# Mutations in a minibinder against a Peribacillus PAS domain-containing protein

The binder covers a largely helical surface of a PAS domain-containing protein from Peribacillus, where acidic side chains lie among nonpolar and aromatic ones. Two helices of the 66-residue minibinder face this surface. All structures and binding effects described here are predicted by computation, and none is measured.

Target sequence: MESSKDIIYCYESNPSSKFRYLSPSINTLLGQGVLEEAYNDPSSPFERIHPDDLELLNEKIYGGIDYTKPVIQRWRTIEGDFLWFEEYATPIYEKEQLVAVQGIIRNFDER

Starting binder sequence: NEEERRDYRRQIAVLARQIRKVIAEMVRRIRDDGLSGEERRRLIEDSGRRIKFLTRIIERLLRRLQ

Predicted starting complex, target first:
């Protein structure tokens, strides 16, 4: 069975700002409607990022992090609770220019 | 609720700071890195797309605060 803890995505920043792919598990983890909203407006999921994690996650999609290390991050569900995630991301380059980032974001409950 | 509104205001502050950093880095590279005309144009376009995206997030957060 596909893990419902994993969100798989590919986010294109050049030439467009859009998700090339975003797995439906984001609805299971964050709430119904999140997937459709993200495809319609790619900026919409970013409002769910914990304030302390937001700068890092924006740097991630634009090539500004060390991609050999996991990214620990918090996302708010539609019910208002924060969930913890660990991500491994990979930048995608064309002609030496960053065009997209893909990643696997796994929910975990570490206290 | 009040905690969510506080988080939204903090997110806006983070994003506004991030926009200033994008602009500062763009200016620094144009000044210091000896860019070709094509490299300079790409940098300006890439920075503009990034700022536009960050601005869209801020606009969504402002609507949440209304």
């Amino acid at each position: 069975m596909e893990s419902s803890k994993d969100i798989i995505y590919c986010y294109e920043s050049n030439p467009s700002s859009k998700f090339r792919y975003l797995s439906p598990s984001i609805n299971t983890l964050l709430g119904q409607g999140v997937l459709e909203e993200a495809y319609n407006d790619p900026s919409s999921p970013f409002e769910r990022i914990h304030p302390d994690d937001l700068e890092l996650l924006n740097e991630k999609i634009y090539g500004g992090i060390d991609y050999t290390k996991p990214v620990i991050q918090r996302w708010r569900t539609i019910e208002g609770d924060f969930l913890w995630f660990e991500e491994y991301a990979t930048p995608i380059y064309e002609k030496e220019q960053l065009v997209a980032v893909q990643g696997i974001i796994r929910n975990f409950d570490e206290r | 609720n009040e905690e969510e509104r506080r988080d939204y205001r903090r997110q806006i502050a983070v994003l506004a700071r991030q926009i200033r950093k994008v602009i500062a880095e763009m200016v620094r590279r144009i000044r210091d890195d000896g860019l070709s005309g094509e490299e300079r144009r790409r940098l300006i376009e890439d920075s503009g797309r990034r700022i536009k995206f960050l601005t869209r997030i801020i606009e969504r957060l402002l609507r949440r605060l209304q």

Mutations are always in the binder. Each mutant is built on the running best, initially the starting design, and compared with it.

## Helix 2 and the start of helix 1

For the L54F, I57V and R60L mutant, predicted affinity falls far below that of the running best. In the starting helix 2, L54 rests on target N58, I57 on target S43 and F46, and R60 forms salt bridges with target E37, D41 and E47. The mutant has no reliable pose. Removing a positive charge from that acidic cluster is a plausible cause, but the mutations are not separated.

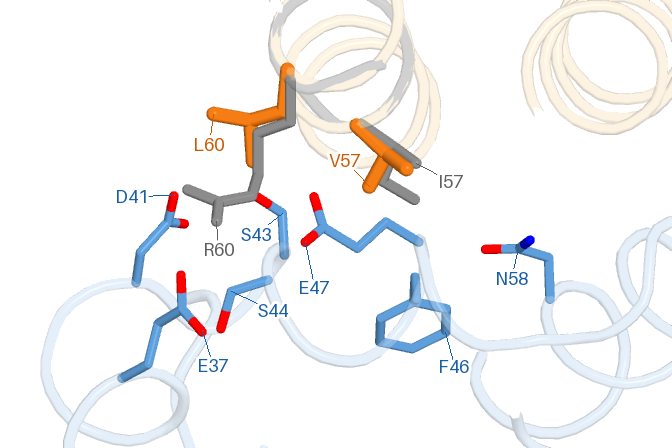
R60L and I57V are laid onto the earlier pose near target E37, D41, F46 and E47, with old side chains gray, new ones orange and target residues blue. The close-ups each come from a single predicted structure, whose polar contacts are dashed; a bond that most other predictions lack is treated as absent in the text.

When E4M, D46F and T55S are modeled, the complex is stabilized. Binder M4 lies against target R76, which the glutamate only grazes, and position 46 trades a hydrogen bond to target Q97 for packing against target Y62. Neither residue at 55 makes steady contact, and binder R56 loses its salt bridge to target D41. Added nonpolar packing may explain the gain, and all three mutations carry forward.

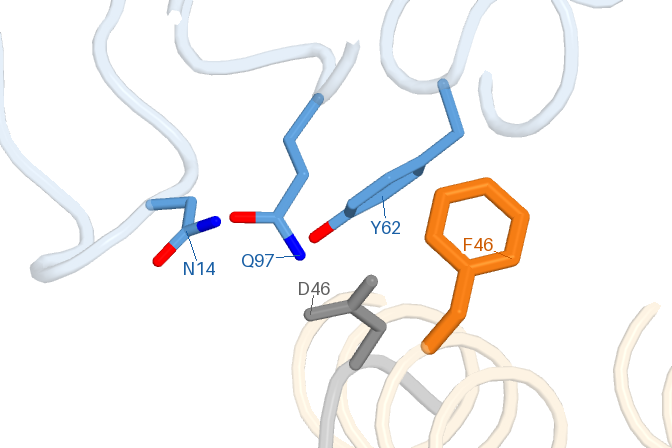
D46F is shown with target N14, Y62 and Q97.

With R64K in place, the binder is predicted to outbind the running best. Near the end of helix 2, lysine keeps the salt bridge to target E47 and also packs against it. The arginine's close approach to target R48 is gone, which probably relieves repulsion between positive charges. Binder R50 also gains a salt bridge to target E59. R64K is kept.

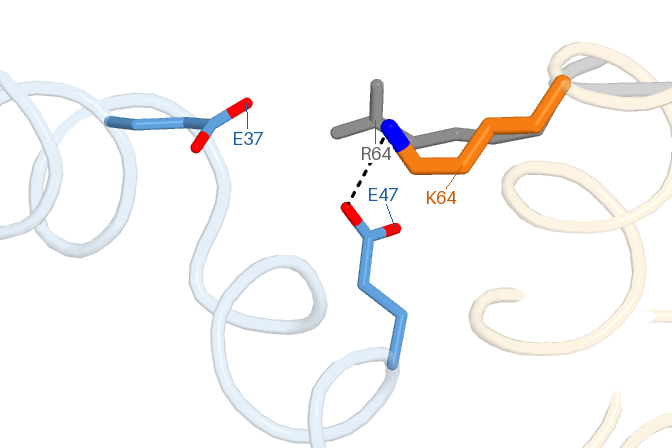
R64K is shown with target E37 and E47.

If L15M, R49L and R56Y are introduced, the computed verdict is severe impairment. In the running best, binder L15 contacts target L54, R56 skims target S43, and R49 lies against target N14 and makes a backbone hydrogen bond to target Y62. The mutant cannot be placed with confidence, so its contacts do not identify the cause.

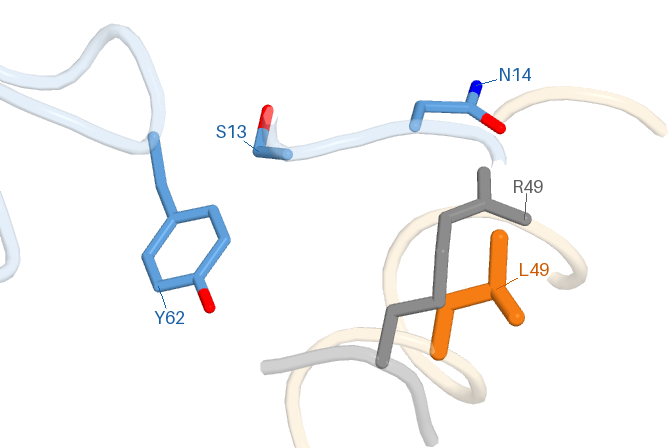
R49L is shown with target S13, N14 and Y62.

Next to the running best, the F46D mutant is predicted to bind worse. This reversion gives up packing on target Y62 for an aspartate that hardly reaches target Q97, although binder Q18 gains a hydrogen bond to the backbone of target L54. The single change supports a contribution from the phenylalanine, probably through contact between the aromatic rings.

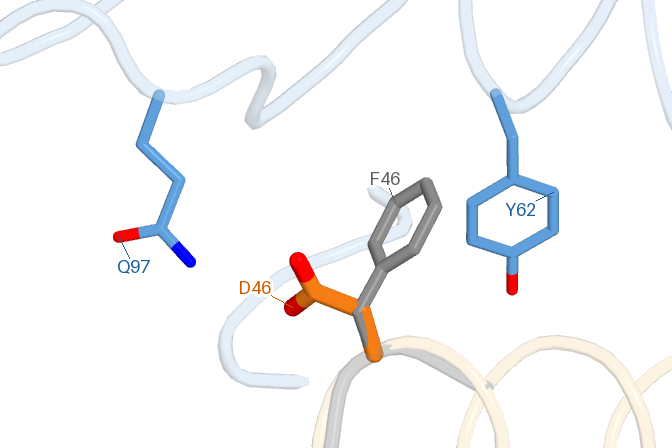
F46D is shown with target Y62 and Q97.

## Helix 1 beside target P51

When Q11L is introduced, the modeled complex is much weaker. Binder Q11 hydrogen-bonds to the backbone of target E47 and I49 while resting on target P51 and L54. Leucine packs against target E47, P51 and L54 but cannot make those bonds. Binder Q18, R49 and R50 also lose hydrogen bonds while F53 gains contacts, suggesting a shift across the interface.

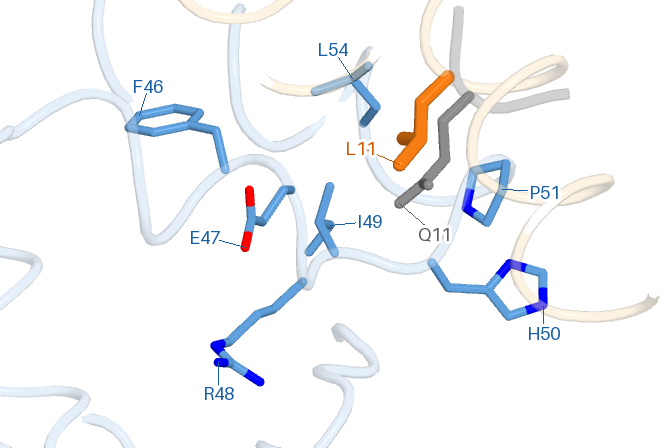
Q11L is shown with target E47, I49, P51 and L54.

For the Q11A mutant, predicted affinity stays about level, and Q11 is retained. Alanine also lacks the glutamine's hydrogen bonds and only brushes target P51 and L54. Losing those bonds is therefore not enough to explain the leucine result. More likely, this site tolerates a small side chain but accommodates nonpolar bulk poorly beside the target backbone.

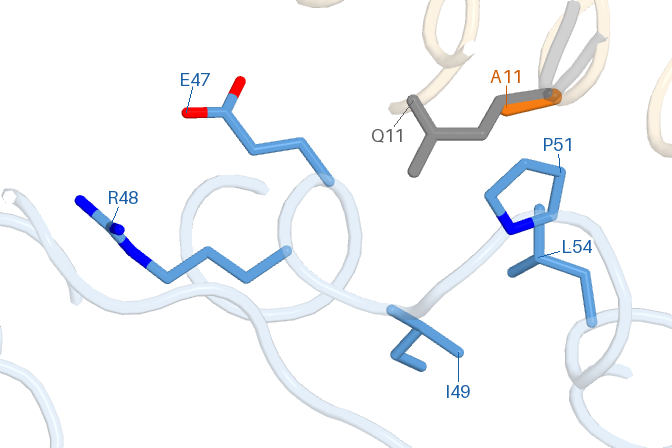
Q11A is shown with target E47, I49, P51 and L54.

## The nonpolar patch under helix 2

When Q18K, F53L and R56F are modeled, the complex is greatly destabilized and has no dependable pose. In the running best, binder Q18 hydrogen-bonds to the backbone of target E55, and F53 sits among target Y11, F46, L57, I61 and Y62, while R56 makes little contact. Leucine may fill that patch less well than a ring, though either other mutation could contribute.

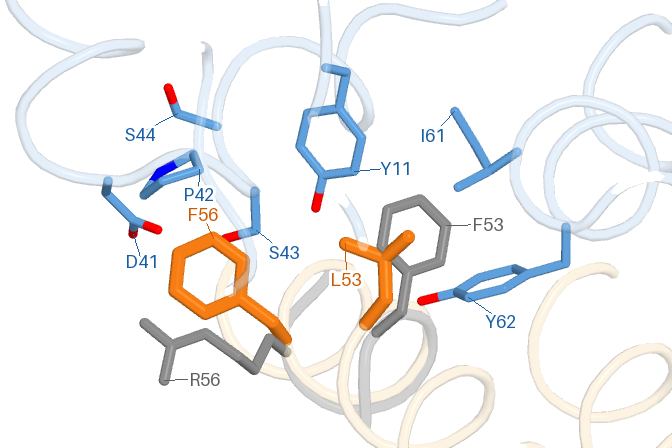
F53L and R56F are laid onto the earlier pose near target Y11, S43, I61 and Y62.

With Y8F, R56L and I57Q in place, the binder is expected to fall far short of the running best. Binder Y8 and R56 scarcely meet the target, whereas I57 packs against target F46 and E47. A polar amide at that packed position is a reasonable suspect, but the mutant yields no trustworthy pose to support the idea.

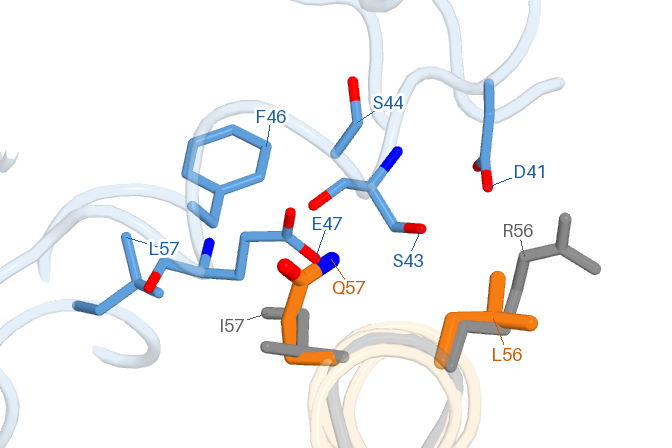
I57Q and R56L are laid onto the earlier pose near target S43, F46 and E47.

If R10W, F53M and R60T are introduced, the predicted result is a large impairment, with no well-defined complex. Binder R10, which rests on target P51, becomes bulkier, position 53 loses its ring, and position 60 loses the charge that pairs with target E37, D41 and E47. Any of these could be responsible.

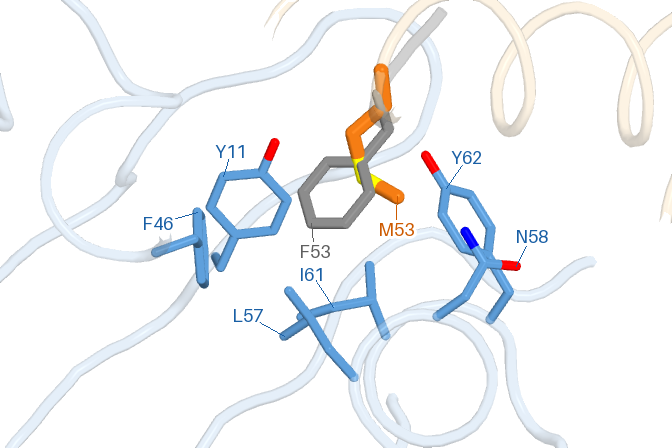
F53M is laid onto the earlier pose near target Y11, F46, L57, I61 and Y62.

## Helix 1 along target R76 and P51

Next to the running best, the M4E mutant is computed to bind worse. The restored glutamate only grazes target R76 and G80. Binder R49 and R50 lose hydrogen bonds, although F53 gains contact with target P42 and S43. This reversion supports a separate contribution from methionine, whose packing on target R76 seems more useful than an opposite charge that forms no salt bridge.

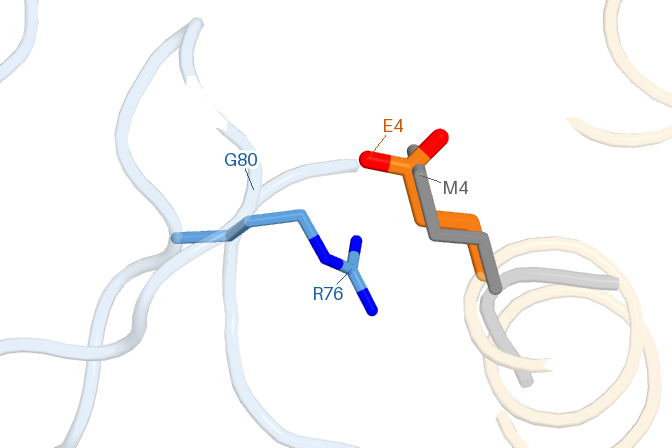
M4E is shown with target R76 and G80.

When Q11W is introduced, the predicted complex is far weaker. The glutamine's fit against target E47, I49, P51 and L54 gives way to an uncertain pose. The large indole probably lacks room, consistent with alanine being tolerated here and leucine not.

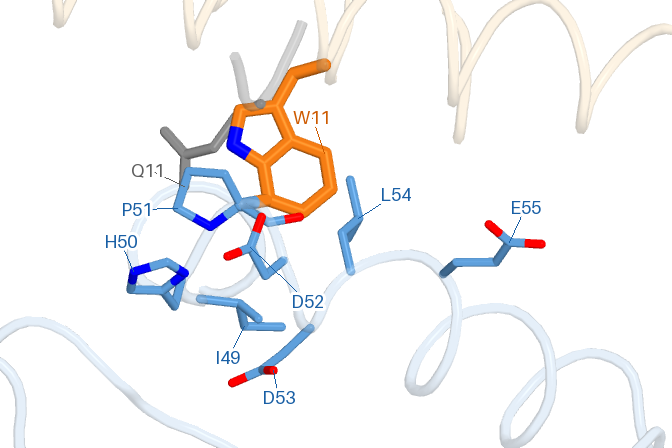
Q11W is shown with target I49, P51 and L54.

## The polar side chains of helix 2

For the R50Q mutant, predicted affinity rises. Glutamine keeps a hydrogen bond to target N58 and packing on target N58 and Y62, but the salt bridge to target E59 and a backbone hydrogen bond to N58 are lost. Binder Q18 gains a hydrogen bond to the backbone of target L54. The shorter, neutral side chain may let the helices settle better, though the contacts do not clearly explain the gain. R50Q joins the running best.

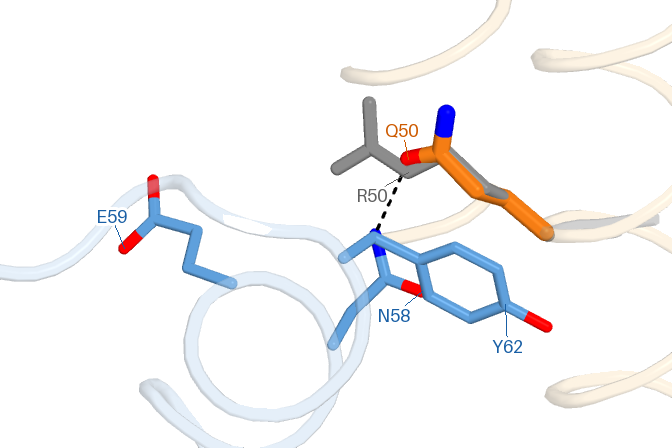
R50Q is shown with target N58, E59 and Y62.

When K64W is modeled, the complex is strongly destabilized, and the binder's placement is unresolved. Tryptophan cannot form the salt bridge to target E47 that both lysine and arginine make. The lost charge, the added bulk or both may account for the drop.

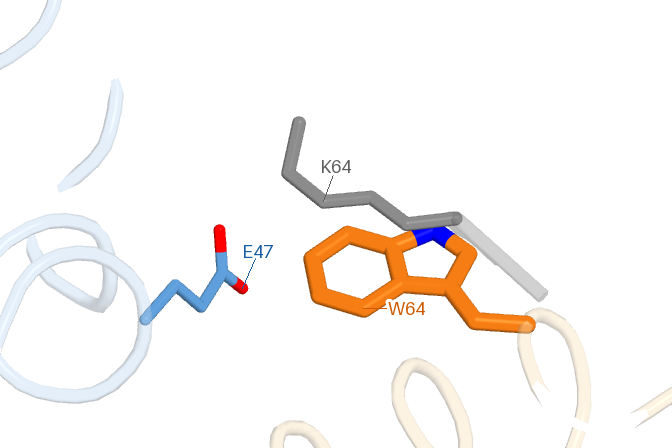
K64W is shown with target E47.

With R56H in place, the binder is predicted to roughly match the running best. Both side chains make only glancing contact with target S43, so the position seems to contribute little in this design. R56 stays.

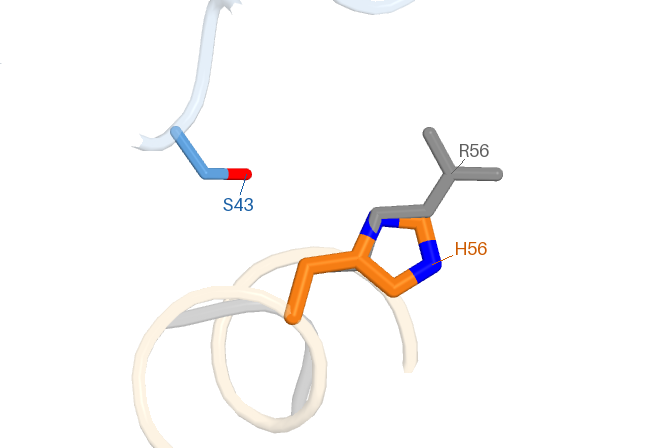
R56H is shown with target S43.

## The contact face of helix 1

If M4L, V14P and R49E are introduced, binding is predicted to suffer greatly. Binder L4 still meets target R76, but P14 keeps only target L54 and loses E55, while E49 keeps the backbone hydrogen bond to target Y62 and loses N14. Binder D7 and Q18 also lose contacts, although R56 regains its salt bridge to target D41. Proline may distort helix 1, and glutamate may suit an acidic surface poorly, but neither effect is isolated.

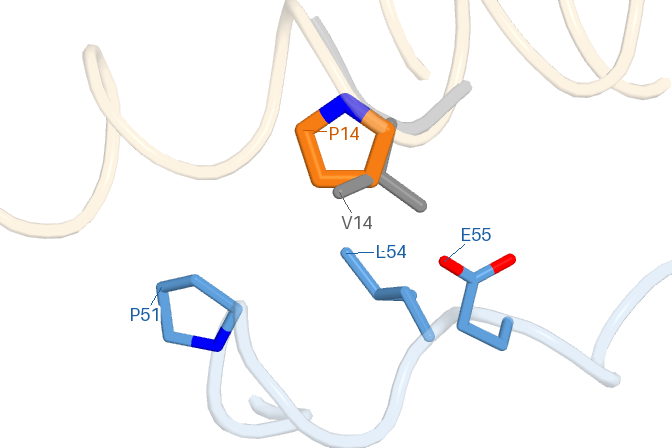
V14P is shown with target P51, L54 and E55.

Next to the running best, the D7W, Q11I and L15V mutant is expected to bind far worse. Binder W7 lies against target H50, P51 and F82 but forfeits the salt bridge to target R76. Binder I11 contacts target E47 without the glutamine's hydrogen bonds, V15 hardly reaches target L54, and F53 loses target L57 and Y62. The result fits the cost of nonpolar bulk at position 11, although all three mutations may contribute.

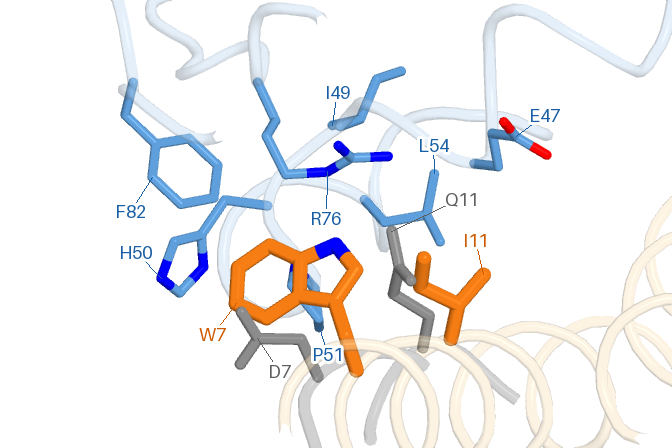
Q11I and D7W are shown with target E47, H50, P51, R76 and F82.

## The whole interface

The best design overall carries E4M, D46F, R50Q, T55S and R64K. It is predicted to bind far better than the starting design, with a confidently modeled interface.

Final binder sequence: NEEMRRDYRRQIAVLARQIRKVIAEMVRRIRDDGLSGEERRRLIEFSGRQIKFLSRIIERLLRKLQ

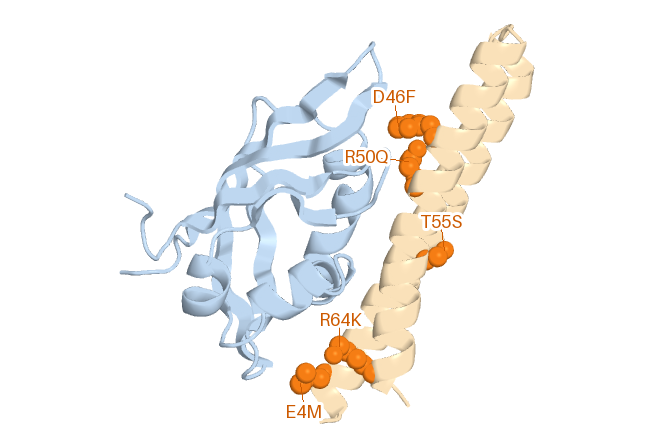
The final complex is shown with the target pale blue, the binder pale orange and side chains that differ from the start as orange spheres.

The predictions favor methionine at binder position 4 against target R76, phenylalanine at 46 against target Y62, glutamine at 50 beside target N58, and lysine at 64 paired with target E47. Position 11 accepts glutamine or alanine, and 56 accepts arginine or histidine. Single mutations support each of these preferences.

Less directly, the contacts and combined mutants favor keeping binder F53 and I57 on the nonpolar patch, R60 at the acidic cluster and D7 paired with target R76. The predictions argue against bulky nonpolar residues at binder position 11, acidic residues at 4 and 46, tryptophan at 64 and, with less certainty, proline within helix 1.